# Reading a nanobody interface on Bacillus phosphoribosylaminoimidazole synthetase

The surface in question, on phosphoribosylaminoimidazole synthetase from Bacillus, was a patchwork of helices, strands and loops that mixed hydrophobic side chains with polar and charged ones. The binder was a 120-residue nanobody.

Target sequence: MKVKCITNLGDTFSEGLLKQGYNRDSIINLEIYKEYVVYGISSLDGELDYLILGESEKLPSWYPAELFEVSNPLQPLEWYFADHEQSKATTIEYIWGYKELALNDRHALGLMERVNKDIEIFLKRKAEIDEFEE

Starting nanobody: QVQLVESGGGMVQPGGSLRLSCAASGFTFNNFAMSWVRRAPGKGPEWVSYIYQGGAQKIYADSVKGRFTISRDNAKNTLYLQMNSLKPEDTALYYCARISLGGGEEKIYWGQGTQVTVSS

Folding the sequences together gives this model.
């Protein structure tokens, strides 16, 4: 799945994103009209986020879906879905993505902590997804 | 100059509550994910909680989930940690951290920390 950045400023954020804590002064580390590969999708309070490598990033972050227009809607075949509504470890309700992202709620935290195993997992899944998006 | 200033630490009895604050300056706060990290006596740093740029998506370490709540006010450039049901094991120096996921140098910027002591 690929998406194209249509804005990198918060001045056009919807009321839904403002209620989630985003503000109109945001400057987002994305290049307008650039396509980005999506490594996962999350949902919270009816708002979608895409897991994307922003400009100069080595590890991914969640970005609001409204910053983008979908350019290639086909997602990888081996994505998993997880329902986390009952979790106390995360506020994210739903995740679609590669196995470890969706099914292992410690993986995103391991990426933040620079745990070698989680970095290796992400880099492997990134290479697979990037090849799919060729 | 990136500056992170933690406050709100102190001494509290087991089962008590504290609210930590982190004032940020010298960068565009709402462009960065933020974290609380703690260092207990004689131990290495432990990631406590992580919050995404918009403030809605949050992740907690198993040791604090259900007791701690991370939040941010992007209009005030401030990060918070609400700590409830405190235990002696929560005694640590708590740092506010700016996280660059995938940034070139992968630098983590830290404050000086605020001490939390949980004892009877």
């Amino acid at each position: 799945m690929k998406v194209k950045c249509i804005t990198n400023l918060g001045d056009t954020f919807s009321e839904g994103l403002l209620k989630q804590g985003y503000n109109r002064d945001s400057i987002i580390n994305l290049e307008i009209y650039k396509e980005y590969v999506v490594y996962g999708i999350s949902s919270l309070d009816g708002e979608l986020d895409y897991l994307i490598l922003g400009e100069s990033e080595k590890l991914p972050s969640w970005y609001p879906a409204e910053l983008f227009e979908v350019s290639n809607p086909l997602q990888p075949l081996e994505w998993y879905f997880a329902d986390h509504e009952q979790s106390k470890a995360t506020t994210i309700e739903y995740i679609w993505g590669y196995k470890e992202l969706a099914l292992n709620d410690r993986h995103a935290l391991g990426l933040m902590e620079r745990v070698n195993k989680d970095i290796e997992i992400f880099l492997k899944r990134k290479a697979e997804i990037d090849e799919f998006e060729e | 100059q990136v500056q992170l200033v933690e406050s709100g630490g102190g001494m509290v009895q087991p089962g008590g509550s504290l609210r930590l604050s982190c004032a940020a300056s010298g960068f565009t706060f709402n462009n960065f994910a933020m974290s609380w990290v703690r260092r207990a006596p004689g131990k290495g740093p432990e990631w406590v909680s992580y919050i995404y740029q918009g403030g809605a998506q949050k992740i907690y370490a198993d040791s604090v989930k259900g007791r701690f709540t991370i939040s941010r006010d992007n209009a005030k450039n401030t990060l918070y940690l609400q700590m409830n049901s405190l235990k002696p094991e929560d005694t640590a120096l708590y740092y506010c951290a700016r996280i660059s996921l995938g940034g070139g140098e992968e630098k983590i910027y830290w404050g000086q920390g605020t001490q939390v002591t949980v004892s009877s």

All structures and binding effects here were computed, not measured, and may be mistaken. Numbering runs sequentially along each chain, without an antibody scheme. Each step mutated the working design, meaning the best nanobody up to that point.

## Around the three CDR loops

Step 1 was Y50M in CDR2. The starting design could not be placed reliably on the target, so the tyrosine's contacts were unknown. Under Y50M, the interface was predicted to weaken. The methionine variant had no dependable placement either, leaving the cause open.

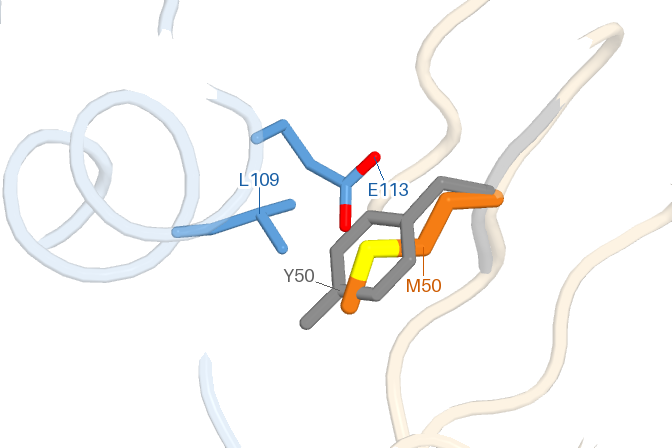
Y50M near target L109 and E113, with the old binder overlaid on the new pose, the old side chain gray, the new one orange and target residues blue. Throughout, dashed lines are the polar contacts of just the one model drawn; the text counts only contacts that most of the models share.

Step 2, G102D, replaced a CDR3 glycine whose partners were also unknown. With it built in, the target was expected to find the nanobody a looser partner. Aspartate adds charge and restricts the backbone, but the pose stayed too uncertain to blame either effect.

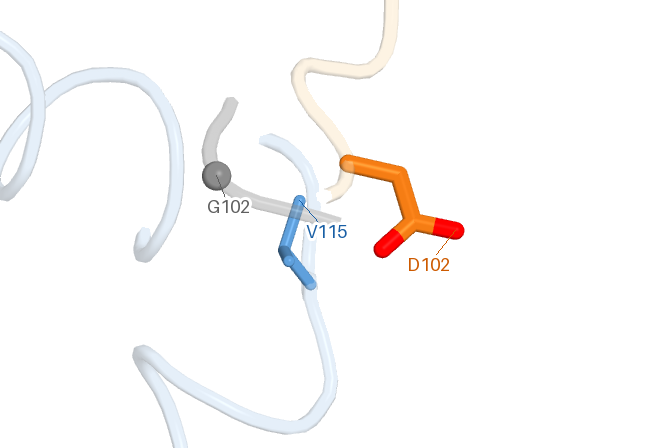
G102D near target V115, with the old binder overlaid on the new pose.

Step 3 evaluated N31D in CDR1, again with no established contacts, and the result was a looser predicted binder than the working design. The swap put a negative charge on a similarly shaped side chain, though no trustworthy pose showed what it faced.

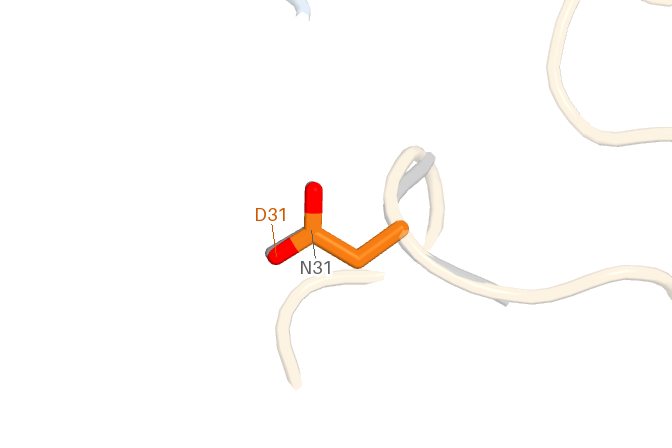
N31D, with the old binder overlaid on the new pose and no target residue close enough to draw.

Step 4, E106I, exchanged a CDR3 acid of unknown contacts for a branched hydrocarbon. Under this mutation, the modelled interface became weaker. The placement remained unresolved and offered no explanation.

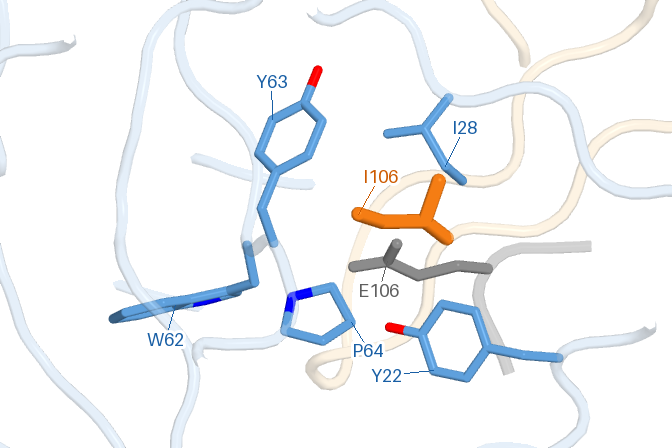
E106I with target Y22, I28, W62, Y63 and P64, the old binder overlaid on the new pose.

Step 5 combined N30Y+Y52V, adding a ring to CDR1 and removing one from CDR2, where neither original residue had assignable partners. The target was predicted to find this a looser partner. With the pose still uncertain, neither mutation could be singled out.

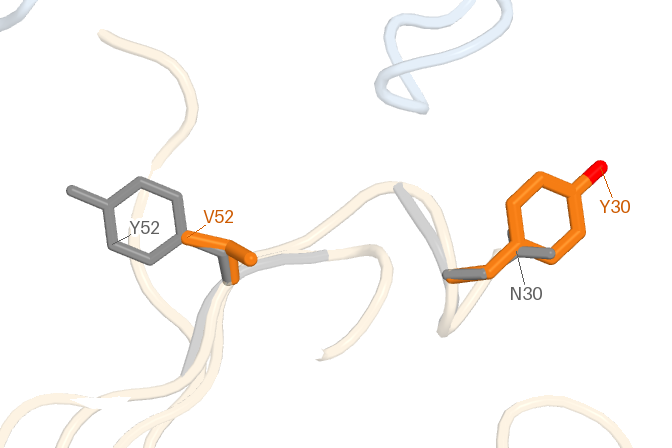
N30Y+Y52V, with the old binder overlaid on the new pose and no target residue within drawing distance.

Step 6 tested G55Q+Q57P, at two CDR2 positions with undetermined contacts, and gave a looser computed binder than the working design. Losing glycine and adding proline both limit the shapes a loop can take, but no reliable pose supported that explanation.

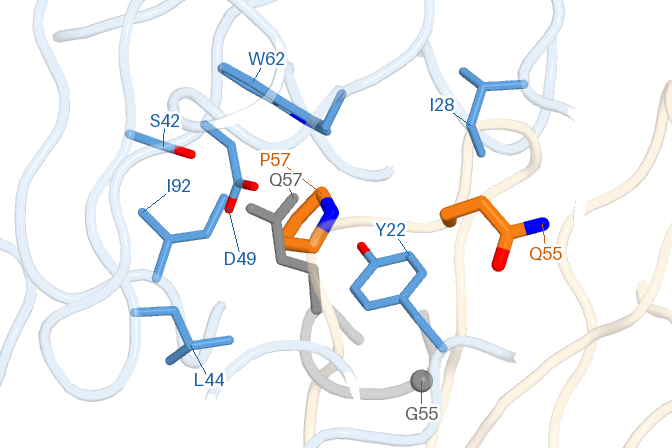
G55Q+Q57P with target Y22, I28, S42, L44, D49, W62 and I92.

## CDR3, CDR2 and the target stretch from L109 to R114

Step 7, E106D, shortened the CDR3 glutamate, whose surroundings were still undefined. Under E106D, the interface was predicted to strengthen, and the mutation entered the working design. The nanobody now had an interpretable pose, yet D106 made no persistent target contact. Since isoleucine had fared worse here, a short acidic side chain may have suited the loop's own conformation.

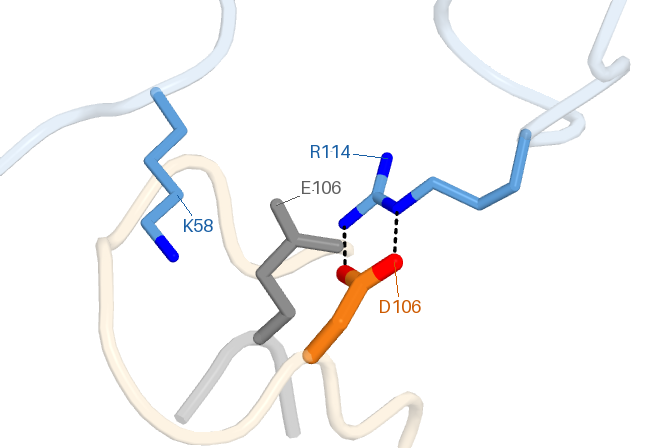
E106D with target K58 and R114.

Step 8 was Y50F. In the working design, this CDR2 tyrosine rested against target L109, M112 and E113 and hydrogen-bonded to the backbone of M112 and E113. With phenylalanine there, the target was expected to find the nanobody a looser partner. The pose became uncertain again, suggesting that in this background the ring needed its hydroxyl to sit well against the helix.

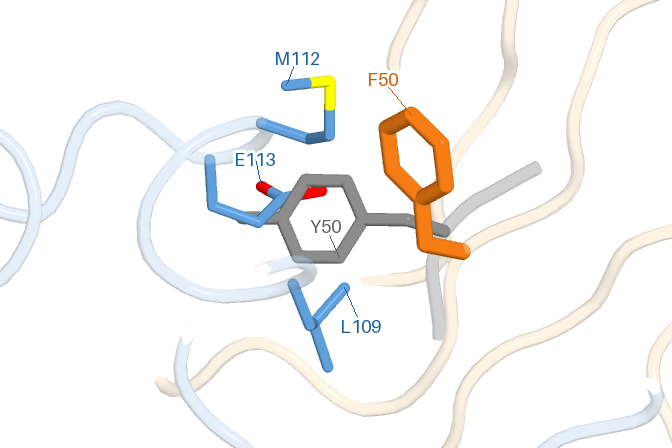
Y50F with target L109, M112 and E113.

Step 9 evaluated I108D in CDR3, where the isoleucine had no lasting contact with the target. The result was a far tighter predicted binder, and I108D was carried forward alongside E106D. The aspartate formed a salt bridge with target R114, while binder L101 shifted its packing from target M112 to L59. Giving the arginine an oppositely charged partner probably drove the gain.

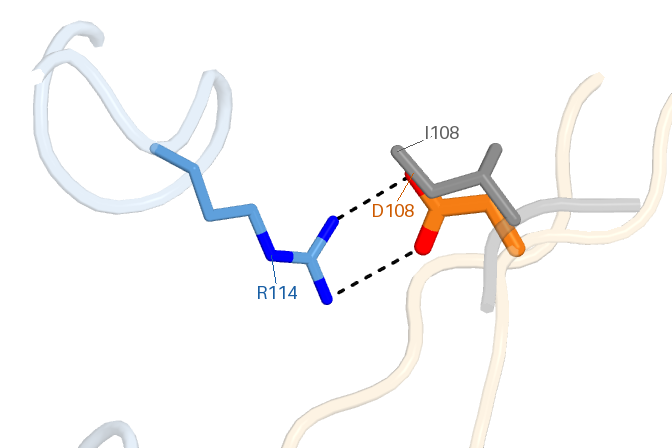
I108D with target R114.

## The CDR2 turn and the middle of CDR3

Step 10, G55N, changed a CDR2 glycine that only grazed target Q20. Under it, the computed interface became weaker. N55 made a backbone-to-backbone hydrogen bond with Q20, while the one between binder G103 and target S56 disappeared. The turn may have depended on glycine's small size or flexibility, consistent with the earlier pair containing G55Q.

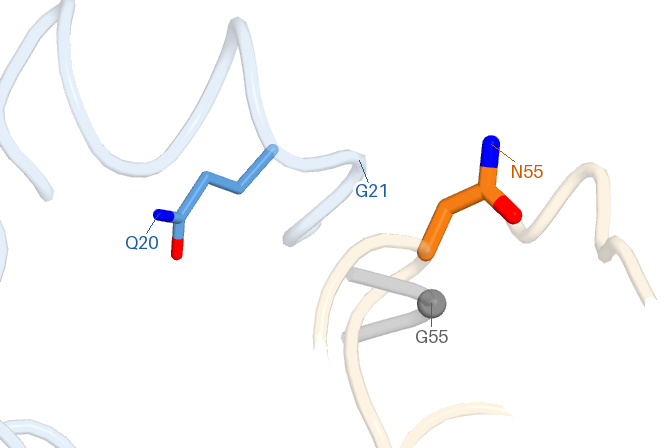
G55N with target Q20 and G21.

Step 11 was A56K+L101S. In CDR2, A56 lay against target Q20 and L44, with a backbone hydrogen bond to T91. In CDR3, L101 leaned on target E57 and L59 and paired its backbone with those of K58 and L59. The target was predicted to find this variant a far looser partner.

K56 kept alanine's contacts, but S101 lost the L59 packing and the K58 bond. Hydrogen bonds from binder N30 to target N23 and from binder G103 to target S56 also went, while binder Q57 and N74 gained packing against target W62 and G21, respectively. Serine was plausibly too small and polar to cover L59, although the lysine could have contributed.

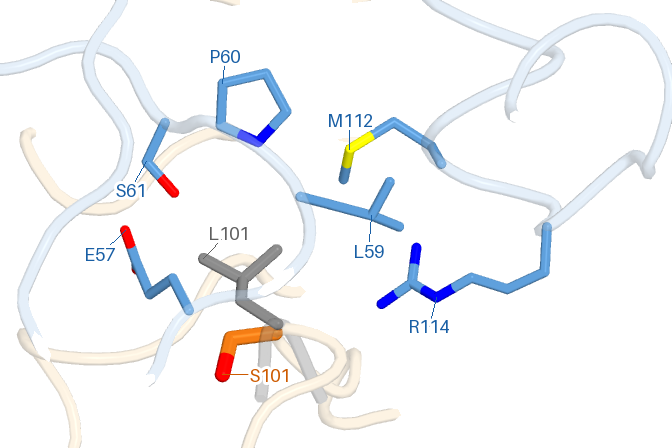
L101S with target E57, L59, P60, S61, M112 and R114.

Step 12 tested Y50W+L101K, replacing the same leucine and a tyrosine that by now touched only target M112. The modelled binder was far looser than the working design. W50 still met M112, and K101 gained a salt bridge to target E57 and a hydrogen bond to S61. However, its L59 packing and K58 bond vanished, as did the bonds from binder Q53 to target S61 and binder G103 to target S56. New polar contacts apparently could not replace a hydrophobic fit, though tryptophan's share was not isolated.

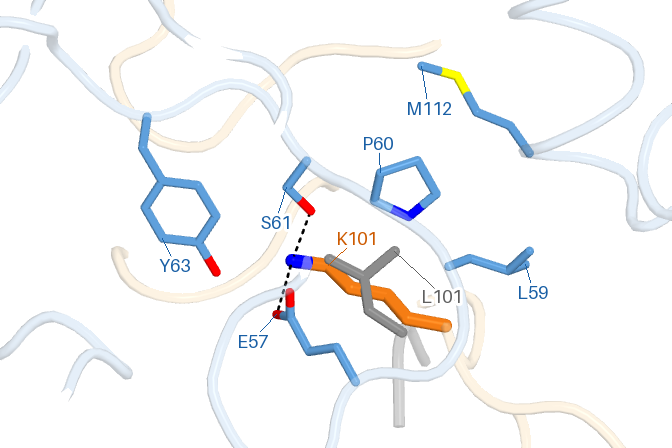
L101K with target E57, L59, P60, S61, Y63 and M112.

Step 13, S100F, enlarged a CDR3 serine whose backbone hydrogen-bonded to target R114. Under S100F, the interface was expected to weaken. That bond survived and the ring found no new partner, so the contacts did not explain the decline.

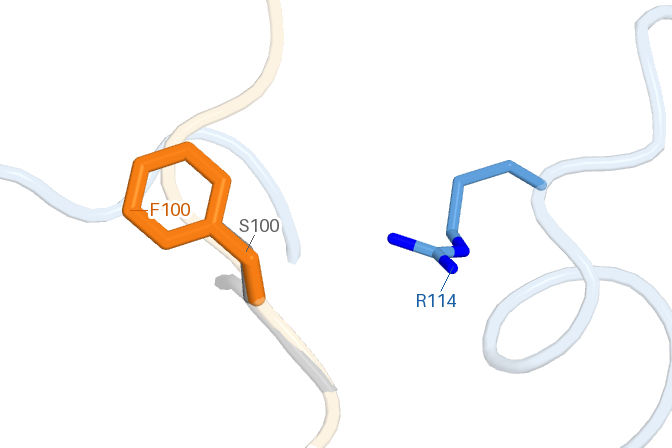
S100F with target R114.

Step 14 was I99R+L101R in CDR3, where I99 sat against target M112 and L101 against target E57 and L59. With both arginines in place, the target was predicted to find the nanobody a far looser partner. R99 merely brushed M112 and E113, and R101 hardly reached E57, losing its backbone bonds. Binder S100 gained a hydrogen bond to target R114, while binder I59 left target A108. Long, charged side chains probably suited these hydrophobic contacts poorly, though the two effects could not be separated.

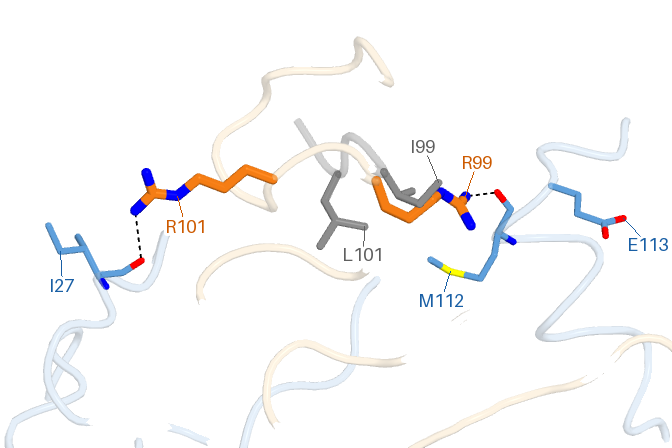
I99R+L101R with target I27, M112 and E113, the old binder overlaid on the new pose.

Step 15 evaluated G55Y, at the glycine skimming target Q20, and produced a far looser computed binder than the working design. Y55 lay against target Q20 and G21 and bonded backbone to backbone with Q20, but binder Q53 lost its hydrogen bond to target S61. As with asparagine, extra local contact seemed to come at the expense of the wider fit.

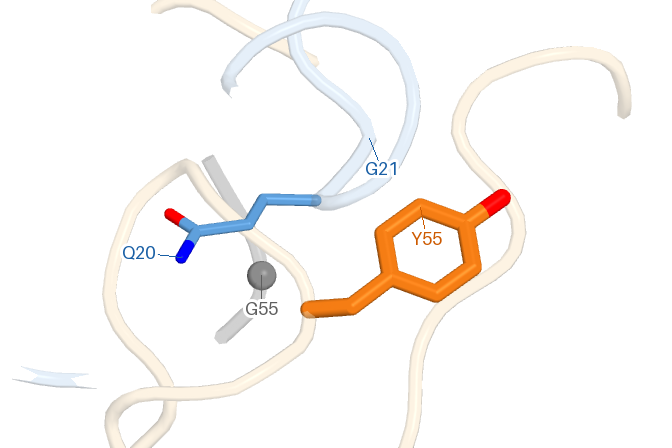
G55Y with target Q20 and G21.

## CDR1 and CDR2 beside target S61 and M112

Step 16 combined A33V+Y50M. A33 in CDR1 had no consistent target contact, and Y50 rested on target M112. Under the pair, the predicted interface became stronger, and both were kept. V33 lightly touched target S61, while M50 nestled against L109 and M112. Binder L101 regained target M112, and binder W47 gained a backbone hydrogen bond to target E113. Against that, binder D62 approached the like-charged target D105, binder I59 left target A108, and binder G103 lost its bond to target S56, which was evidently dispensable.

Flexible methionine may have fitted the helix's hydrophobic face without needing a hydroxyl. Yet Y50M alone had fared worse in the starting design, so the gain could have come from V33, from the pairing, or from methionine acting in a changed background.

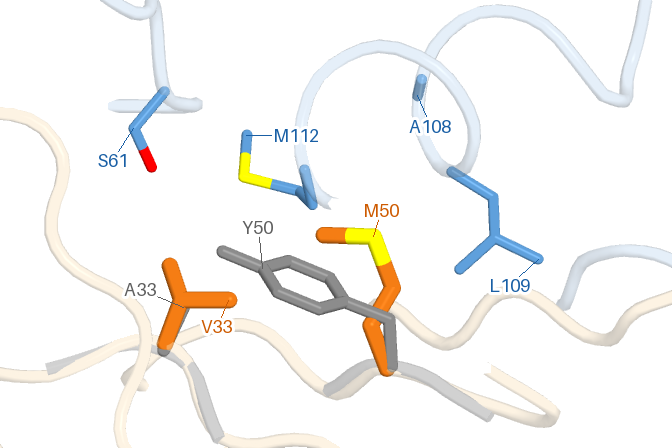
A33V+Y50M with target S61, A108, L109 and M112.

## The whole interface

The best design overall carried A33V+Y50M+E106D+I108D. It had a confidently modelled interface and was predicted to bind far better than the start.

Final nanobody: QVQLVESGGGMVQPGGSLRLSCAASGFTFNNFVMSWVRRAPGKGPEWVSMIYQGGAQKIYADSVKGRFTISRDNAKNTLYLQMNSLKPEDTALYYCARISLGGGEDKDYWGQGTQVTVSS

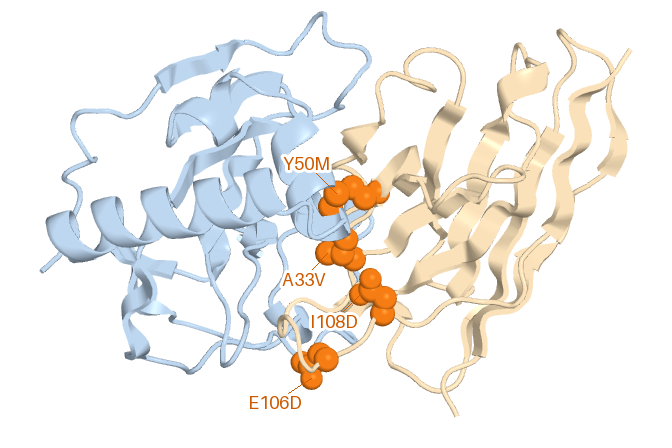
The final complex, with the target pale blue, the binder pale orange and side chains that differ from the start as orange spheres.

The predictions favored an acid at binder position 108 facing target R114, and hydrophobic side chains on the nearby patch: M50, accompanied by V33, against target L109 and M112, I99 against M112, and L101 spanning L59 and M112. They also preferred aspartate at 106, for reasons the contacts left unclear.

Around that core, binder Y52 covered target S61 and W62, while binder N30, Q53 and Q57 hydrogen-bonded to target N23, S61 and D49, respectively. The backbones of binder K58 and Y60 paired with those of target T91 and A89. None of these binder positions was tested alone.

The predictions disfavored replacing G55, putting a bulky ring at 100, and combinations that made 99 or 101 polar or charged. An added hydrogen bond or salt bridge was no guarantee of tighter predicted binding when existing contacts were given up along the way.